Biochemist: One phenylalanine stands out in this site, touched by both helices of a 63-residue minibinder. It belongs to the target, a STAS/SEC14 domain-containing protein from Reyranella sp. CPCC 100927.

The target sequence is: MPIKWSVDHNARLVRVLATGAPTTADYAEMIAAIQAEGTVGYRSIIVSRGLSNVPAGDFAAWAETAAARANTAVSGGQIALVPSSDAGREIGAYFIKRLRGRRPCAVFDNVADALAWLGLPPDTPTDPD

The starting binder is: NNYTKKEVAAAIPDFPILVLMAFYQSSAPKAEDEEEQEEFQEEILEIIEEAEEMIEEMLRRAQ

Structural biologist: That residue is target F95. The binder's first helix lies along a largely hydrophobic surface around it, while the second covers target I91, Y94 and R98. All structures and changes in binding here are computed, not measured.

Biochemist: Call the best design so far the template. The first trial combines Y3→S, E7→P and L18→F: keep or toss?

Structural biologist: Toss; predicted binding worsens. In the template, binder Y3 hydrogen-bonds to target D86 and E90, and binder L18 rests against target F95 and I96. The variant cannot be placed reliably, so the lost tyrosine, a proline in the first helix and extra bulk at 18 are all suspects.

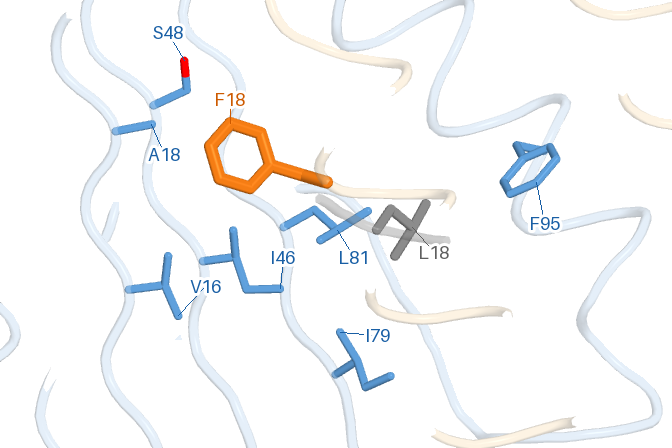
L18→F near target I46, I79 and F95, with the old side chain gray, the new one orange and target residues blue. In every panel, a dashed line is a polar contact in that particular model; the text follows the consensus of the predictions, so the two can differ.

Biochemist: Imagine the template with only M21→F. How does its affinity compare?

Structural biologist: Predicted affinity is comparable, so methionine stays. From the first helix it meets target V14, M30, I34 and I46. Phenylalanine also reaches target V16, I31 and S44, so this greasy pocket seems to accept a ring without rewarding it.

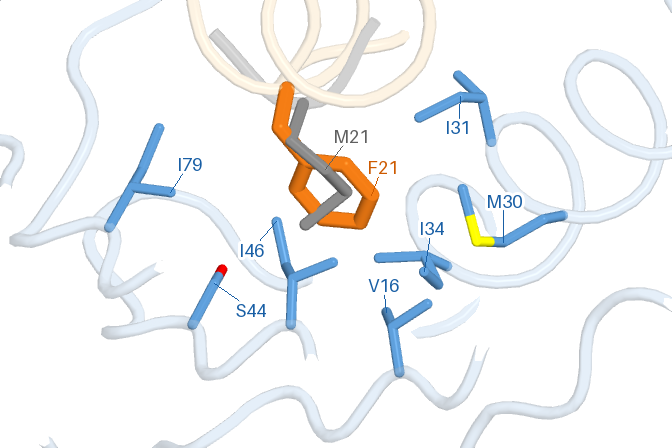
M21→F among target V16, M30, I34 and I46.

Biochemist: Rate D14→E, A22→V and Y24→M together: helps, hurts or neutral?

Structural biologist: Helps, by prediction, and this becomes the template. All sit in the first helix. The longer glutamate keeps the hydrogen bond to target S48 and adds bonding to S84. Valine extends alanine's contact with target L99 to I79, F95 and R103. Methionine retains packing against target I31 and Q35 but loses tyrosine's hydrogen bonds. Fuller packing may contribute, but no replacement can take the credit alone.

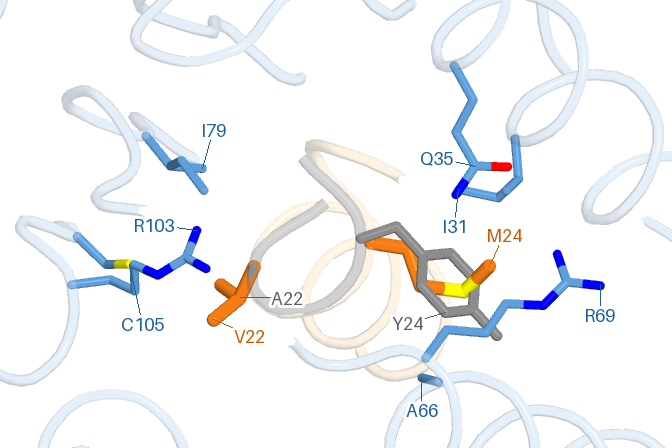
Y24→M and A22→V with target I31, Q35, I79 and R103.

Biochemist: M21→P with I55→V: keep or toss?

Structural biologist: Toss; modelled binding weakens. Proline gives up methionine's contacts with target V14, V16, I34 and I46, meeting I79 instead, and may strain the helix. Valine, in the second helix, still touches target I91. I suspect the proline, though this trial cannot separate them.

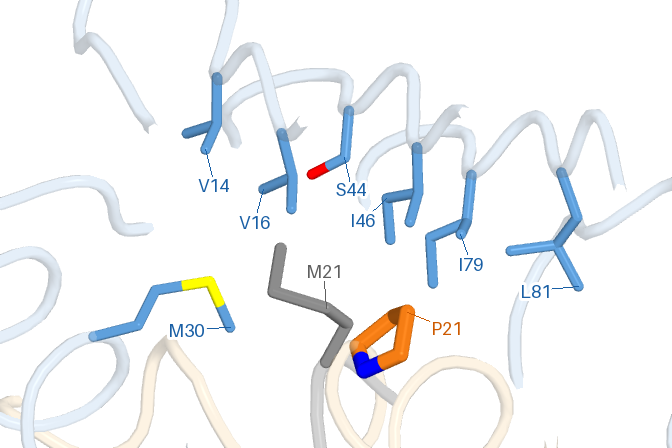
M21→P near target V14, V16, I46 and I79.

Biochemist: Suppose a version differs by E14→A, A28→V and L45→I. Where does its affinity fall?

Structural biologist: About level in the prediction, and the template stands. Alanine loses the hydrogen bonds to target S48 and S84, loop position 28 loses a backbone bond to target N71, and position 45 in the second helix still meets target A67. Binder E14's bonds therefore look dispensable, unless new contacts, such as binder E7 with target S85, compensate.

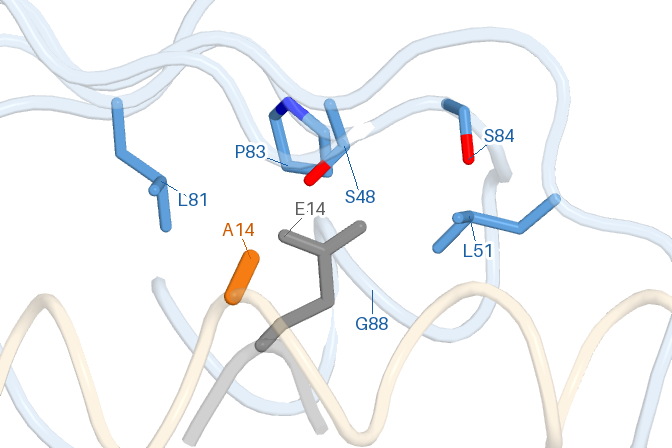
E14→A beside target S48, P83 and S84.

Biochemist: How do you rate E46→Y?

Structural biologist: Neutral, as computed, and it is not carried forward. Either side chain only grazes target R98 from the second helix, so the ring probably has little to grip.

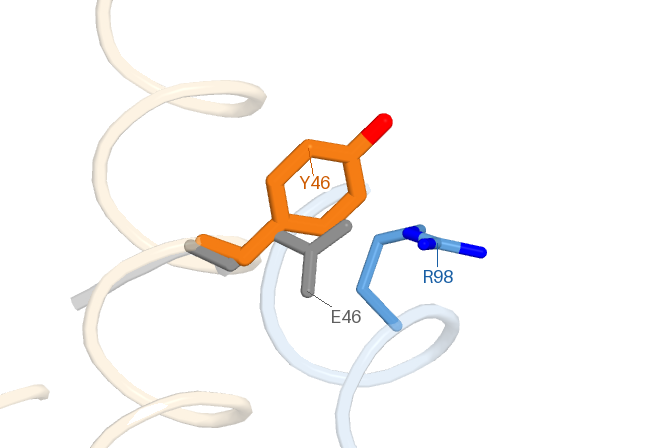
E46→Y beside target R98.

Biochemist: Is I55→Y one to keep or toss?

Structural biologist: Toss; binding is expected to worsen. Tyrosine still touches target I91, but the binder shifts, and its first helix loses contacts with target F59, A66 and F95. The larger side chain may lever it out of position.

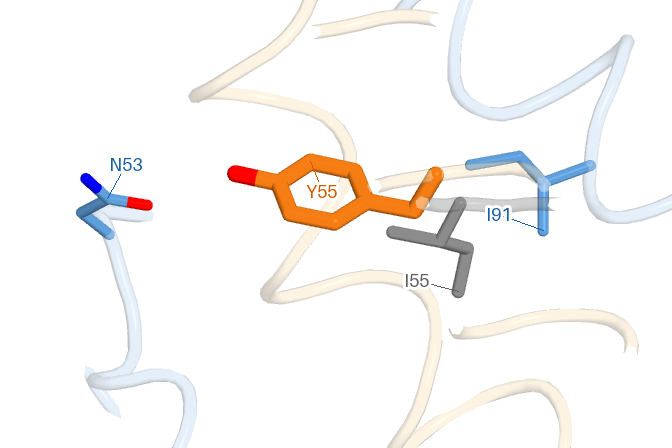
I55→Y with target N53 and I91.

Biochemist: Picture the template carrying L18→I, F40→Y and E50→V. How does affinity compare?

Structural biologist: It is predicted to be far lower, so we drop them. In the template, binder L18 meets target F95, binder F40 meets target A70 and T72, and binder E50 forms a salt bridge with target R98. Valine cannot supply that charge, but without a trustworthy structure for the variant, the cause stays open.

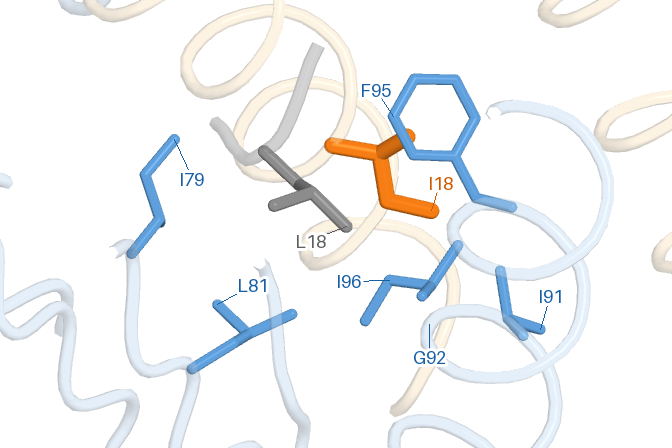
L18→I among target I79, I91, F95 and I96.

Biochemist: Do L18→K, F23→M and E43→R help, hurt or do neither?

Structural biologist: They hurt predicted binding badly and are discarded. Lysine brings charge to the hydrophobic patch at target F95, methionine replaces a ring lying against target A66, A70, F95 and L99, and arginine reverses the charge facing target R102. Each could plausibly do harm, though the variant's placement is uncertain.

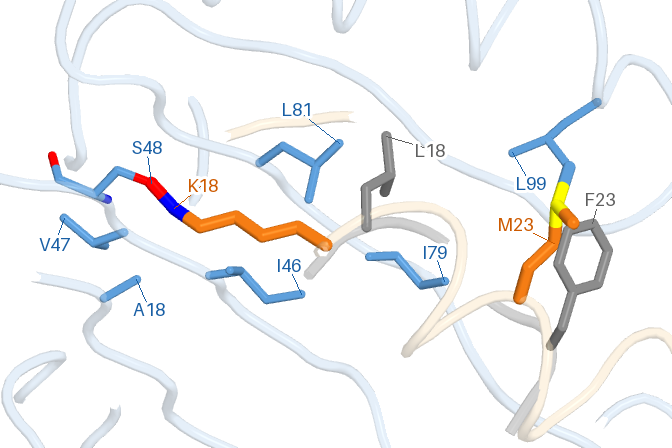
F23→M and L18→K near target I46, I79, L81 and L99.

Biochemist: F15→Y plus E43→Q: keep or toss?

Structural biologist: Toss; computed binding is much worse. Binder F15 nestles among target F59, I91 and F95, where a hydroxyl might lack a partner, and glutamine cannot preserve the salt bridge to target R102. No dependable arrangement emerges to show which matters.

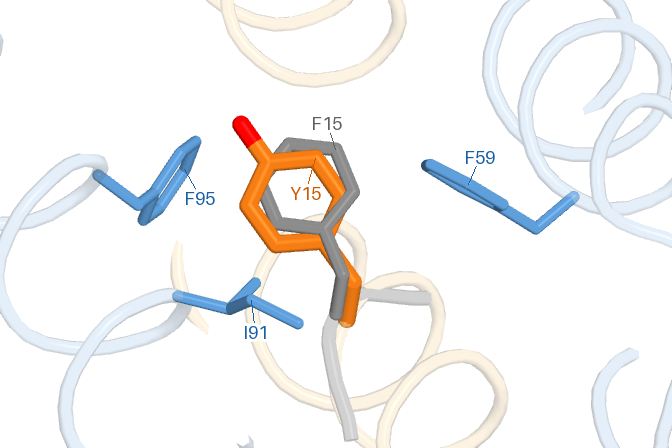
F15→Y with target F59, I91 and F95.

Biochemist: Imagine Y3→I, M21→Q and E43→D instead. What happens to affinity?

Structural biologist: It falls steeply in the prediction, so the template holds. Isoleucine lacks tyrosine's hydroxyl for bonding near target D86 and E90, glutamine is polar for the pocket at target V14 and I46, and aspartate may fall short of target R102. These are inferences from the old contacts, since the new complex is unresolved.

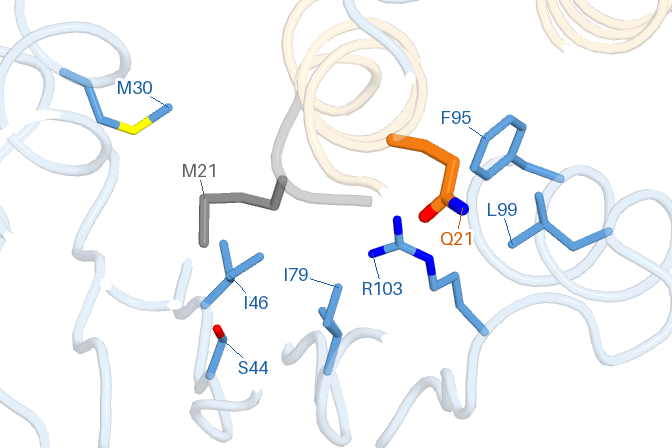
M21→Q, with the variant laid onto the earlier design's pose, near target M30, I46 and I79.

Biochemist: Rate N1→Y alone.

Structural biologist: It hurts modelled binding, so asparagine stays. At the binder's tip, asparagine hydrogen-bonds to target E90, whereas tyrosine hardly reaches it. A small polar partner seems to suit that acid better.

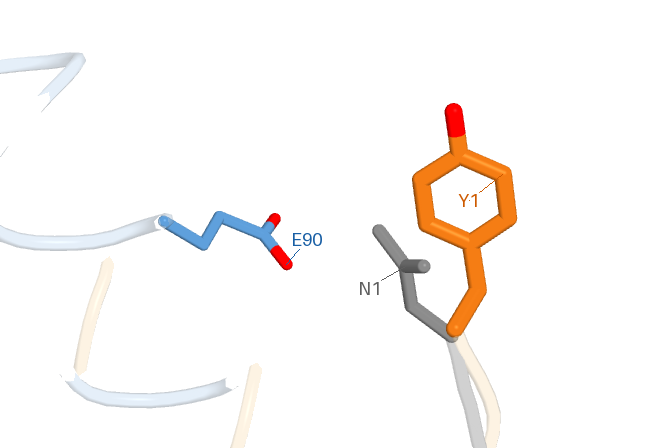
N1→Y beside target E90.

Biochemist: E52→F: keep or toss?

Structural biologist: Keep; predicted binding improves, giving a new template. From the second helix, glutamate lies against target F59, while phenylalanine meets both F59 and W62. An aromatic ring probably matches that nonpolar patch better than a charge does.

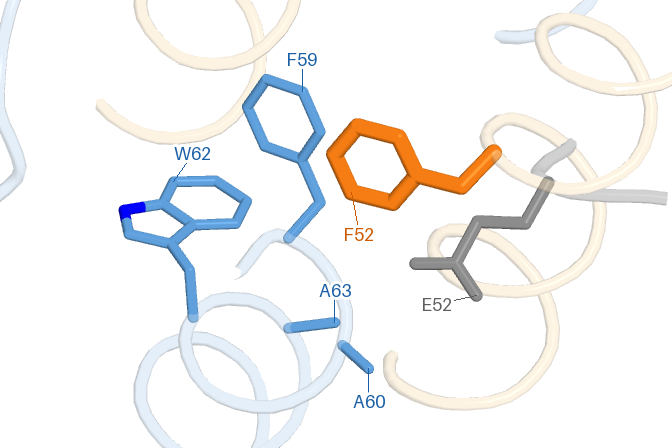
E52→F near target F59, W62 and A63.

Biochemist: Take that template and add P16→I and Q41→Y. How does affinity compare?

Structural biologist: Higher, by prediction, and both join the template. Isoleucine keeps proline's contacts with target Y27 and W62, though not F59. Tyrosine merely brushes target A67, losing glutamine's hydrogen bond to the backbone of target A68. Those contacts do not explain the gain. Removing a proline may steady the first helix, but neither replacement is tested alone.

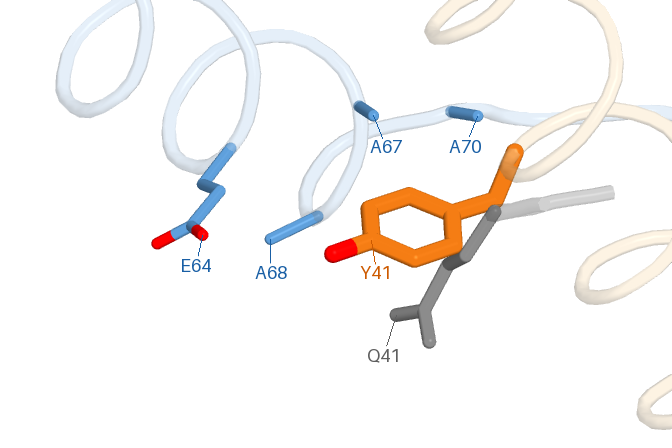
Q41→Y near target E64, A67 and A68.

Biochemist: Does P29→D help, hurt or leave things level?

Structural biologist: It leaves expected binding level, so proline remains. Neither residue makes lasting contact with the target from this loop.

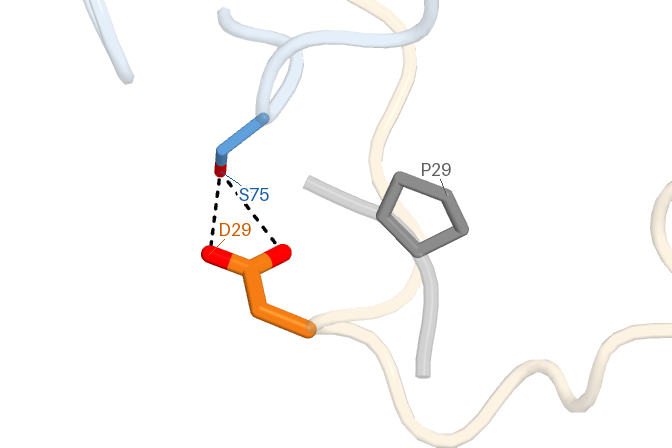
P29→D near target S75, with the old binder laid onto the new pose.

Biochemist: E7→Y, P13→S and I16→F: keep or toss?

Structural biologist: Toss; predicted binding drops sharply. These first-helix positions keep their contacts with target S85, P22, Y27 and W62, and tyrosine adds target L51. Elsewhere, binder M21 loses target I79, and binder Q25 loses its bond to the backbone of target Y42. Crowding is possible, but the contacts do not account for so large a fall.

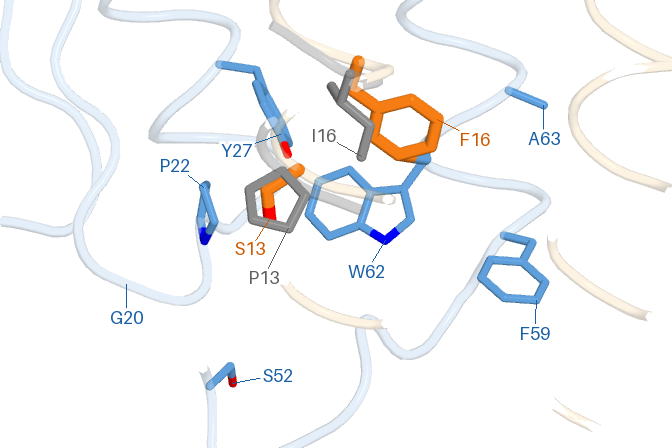
P13→S and I16→F with target P22, Y27, F59 and W62.

Biochemist: Which design comes out best overall?

Structural biologist: The one carrying D14→E, P16→I, A22→V, Y24→M, Q41→Y and E52→F. Its predicted binding is far better than the starting binder's, and its interface is modelled with confidence.

Its sequence is: NNYTKKEVAAAIPEFIILVLMVFMQSSAPKAEDEEEQEEFYEEILEIIEEAFEMIEEMLRRAQ

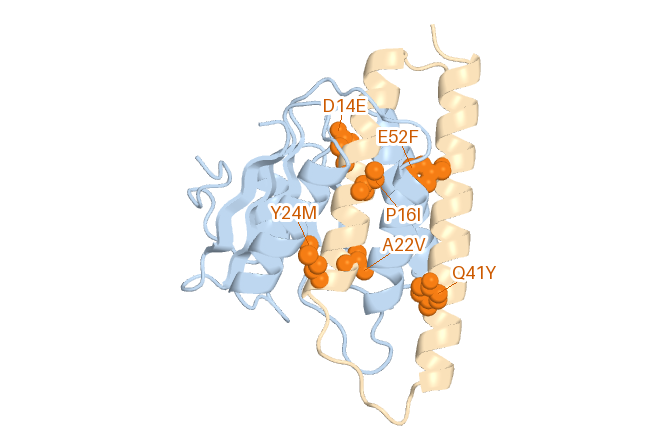
The whole final complex, with the target pale blue, the binder pale orange and side chains that differ from the start as orange spheres.

Biochemist: So what does this target want from a binder?

Structural biologist: The predictions favor a hydrophobic face on the first helix. Binder F15, L18 and V19 gather around target F95, binder I16, I17 and L20 around target Y27, and binder M21 and V22 against target I79. Position 21 accepts methionine or phenylalanine. Binder E14 and Q25 add hydrogen bonds to target serines, though E14 appears replaceable.

On the second helix, they favor phenylalanine at 52 against target F59, and isoleucine over bulky tyrosine at 55. The best design also retains glutamates at 43 and 50, facing target R102 and R98, and asparagine fares better than tyrosine at position 1. The replacements at 29 and 46 make little difference.

The predictions caution against polar or charged groups on the hydrophobic face, new prolines in the first helix and disturbing those salt bridges, although each of these warnings rests on trials with several replacements at once.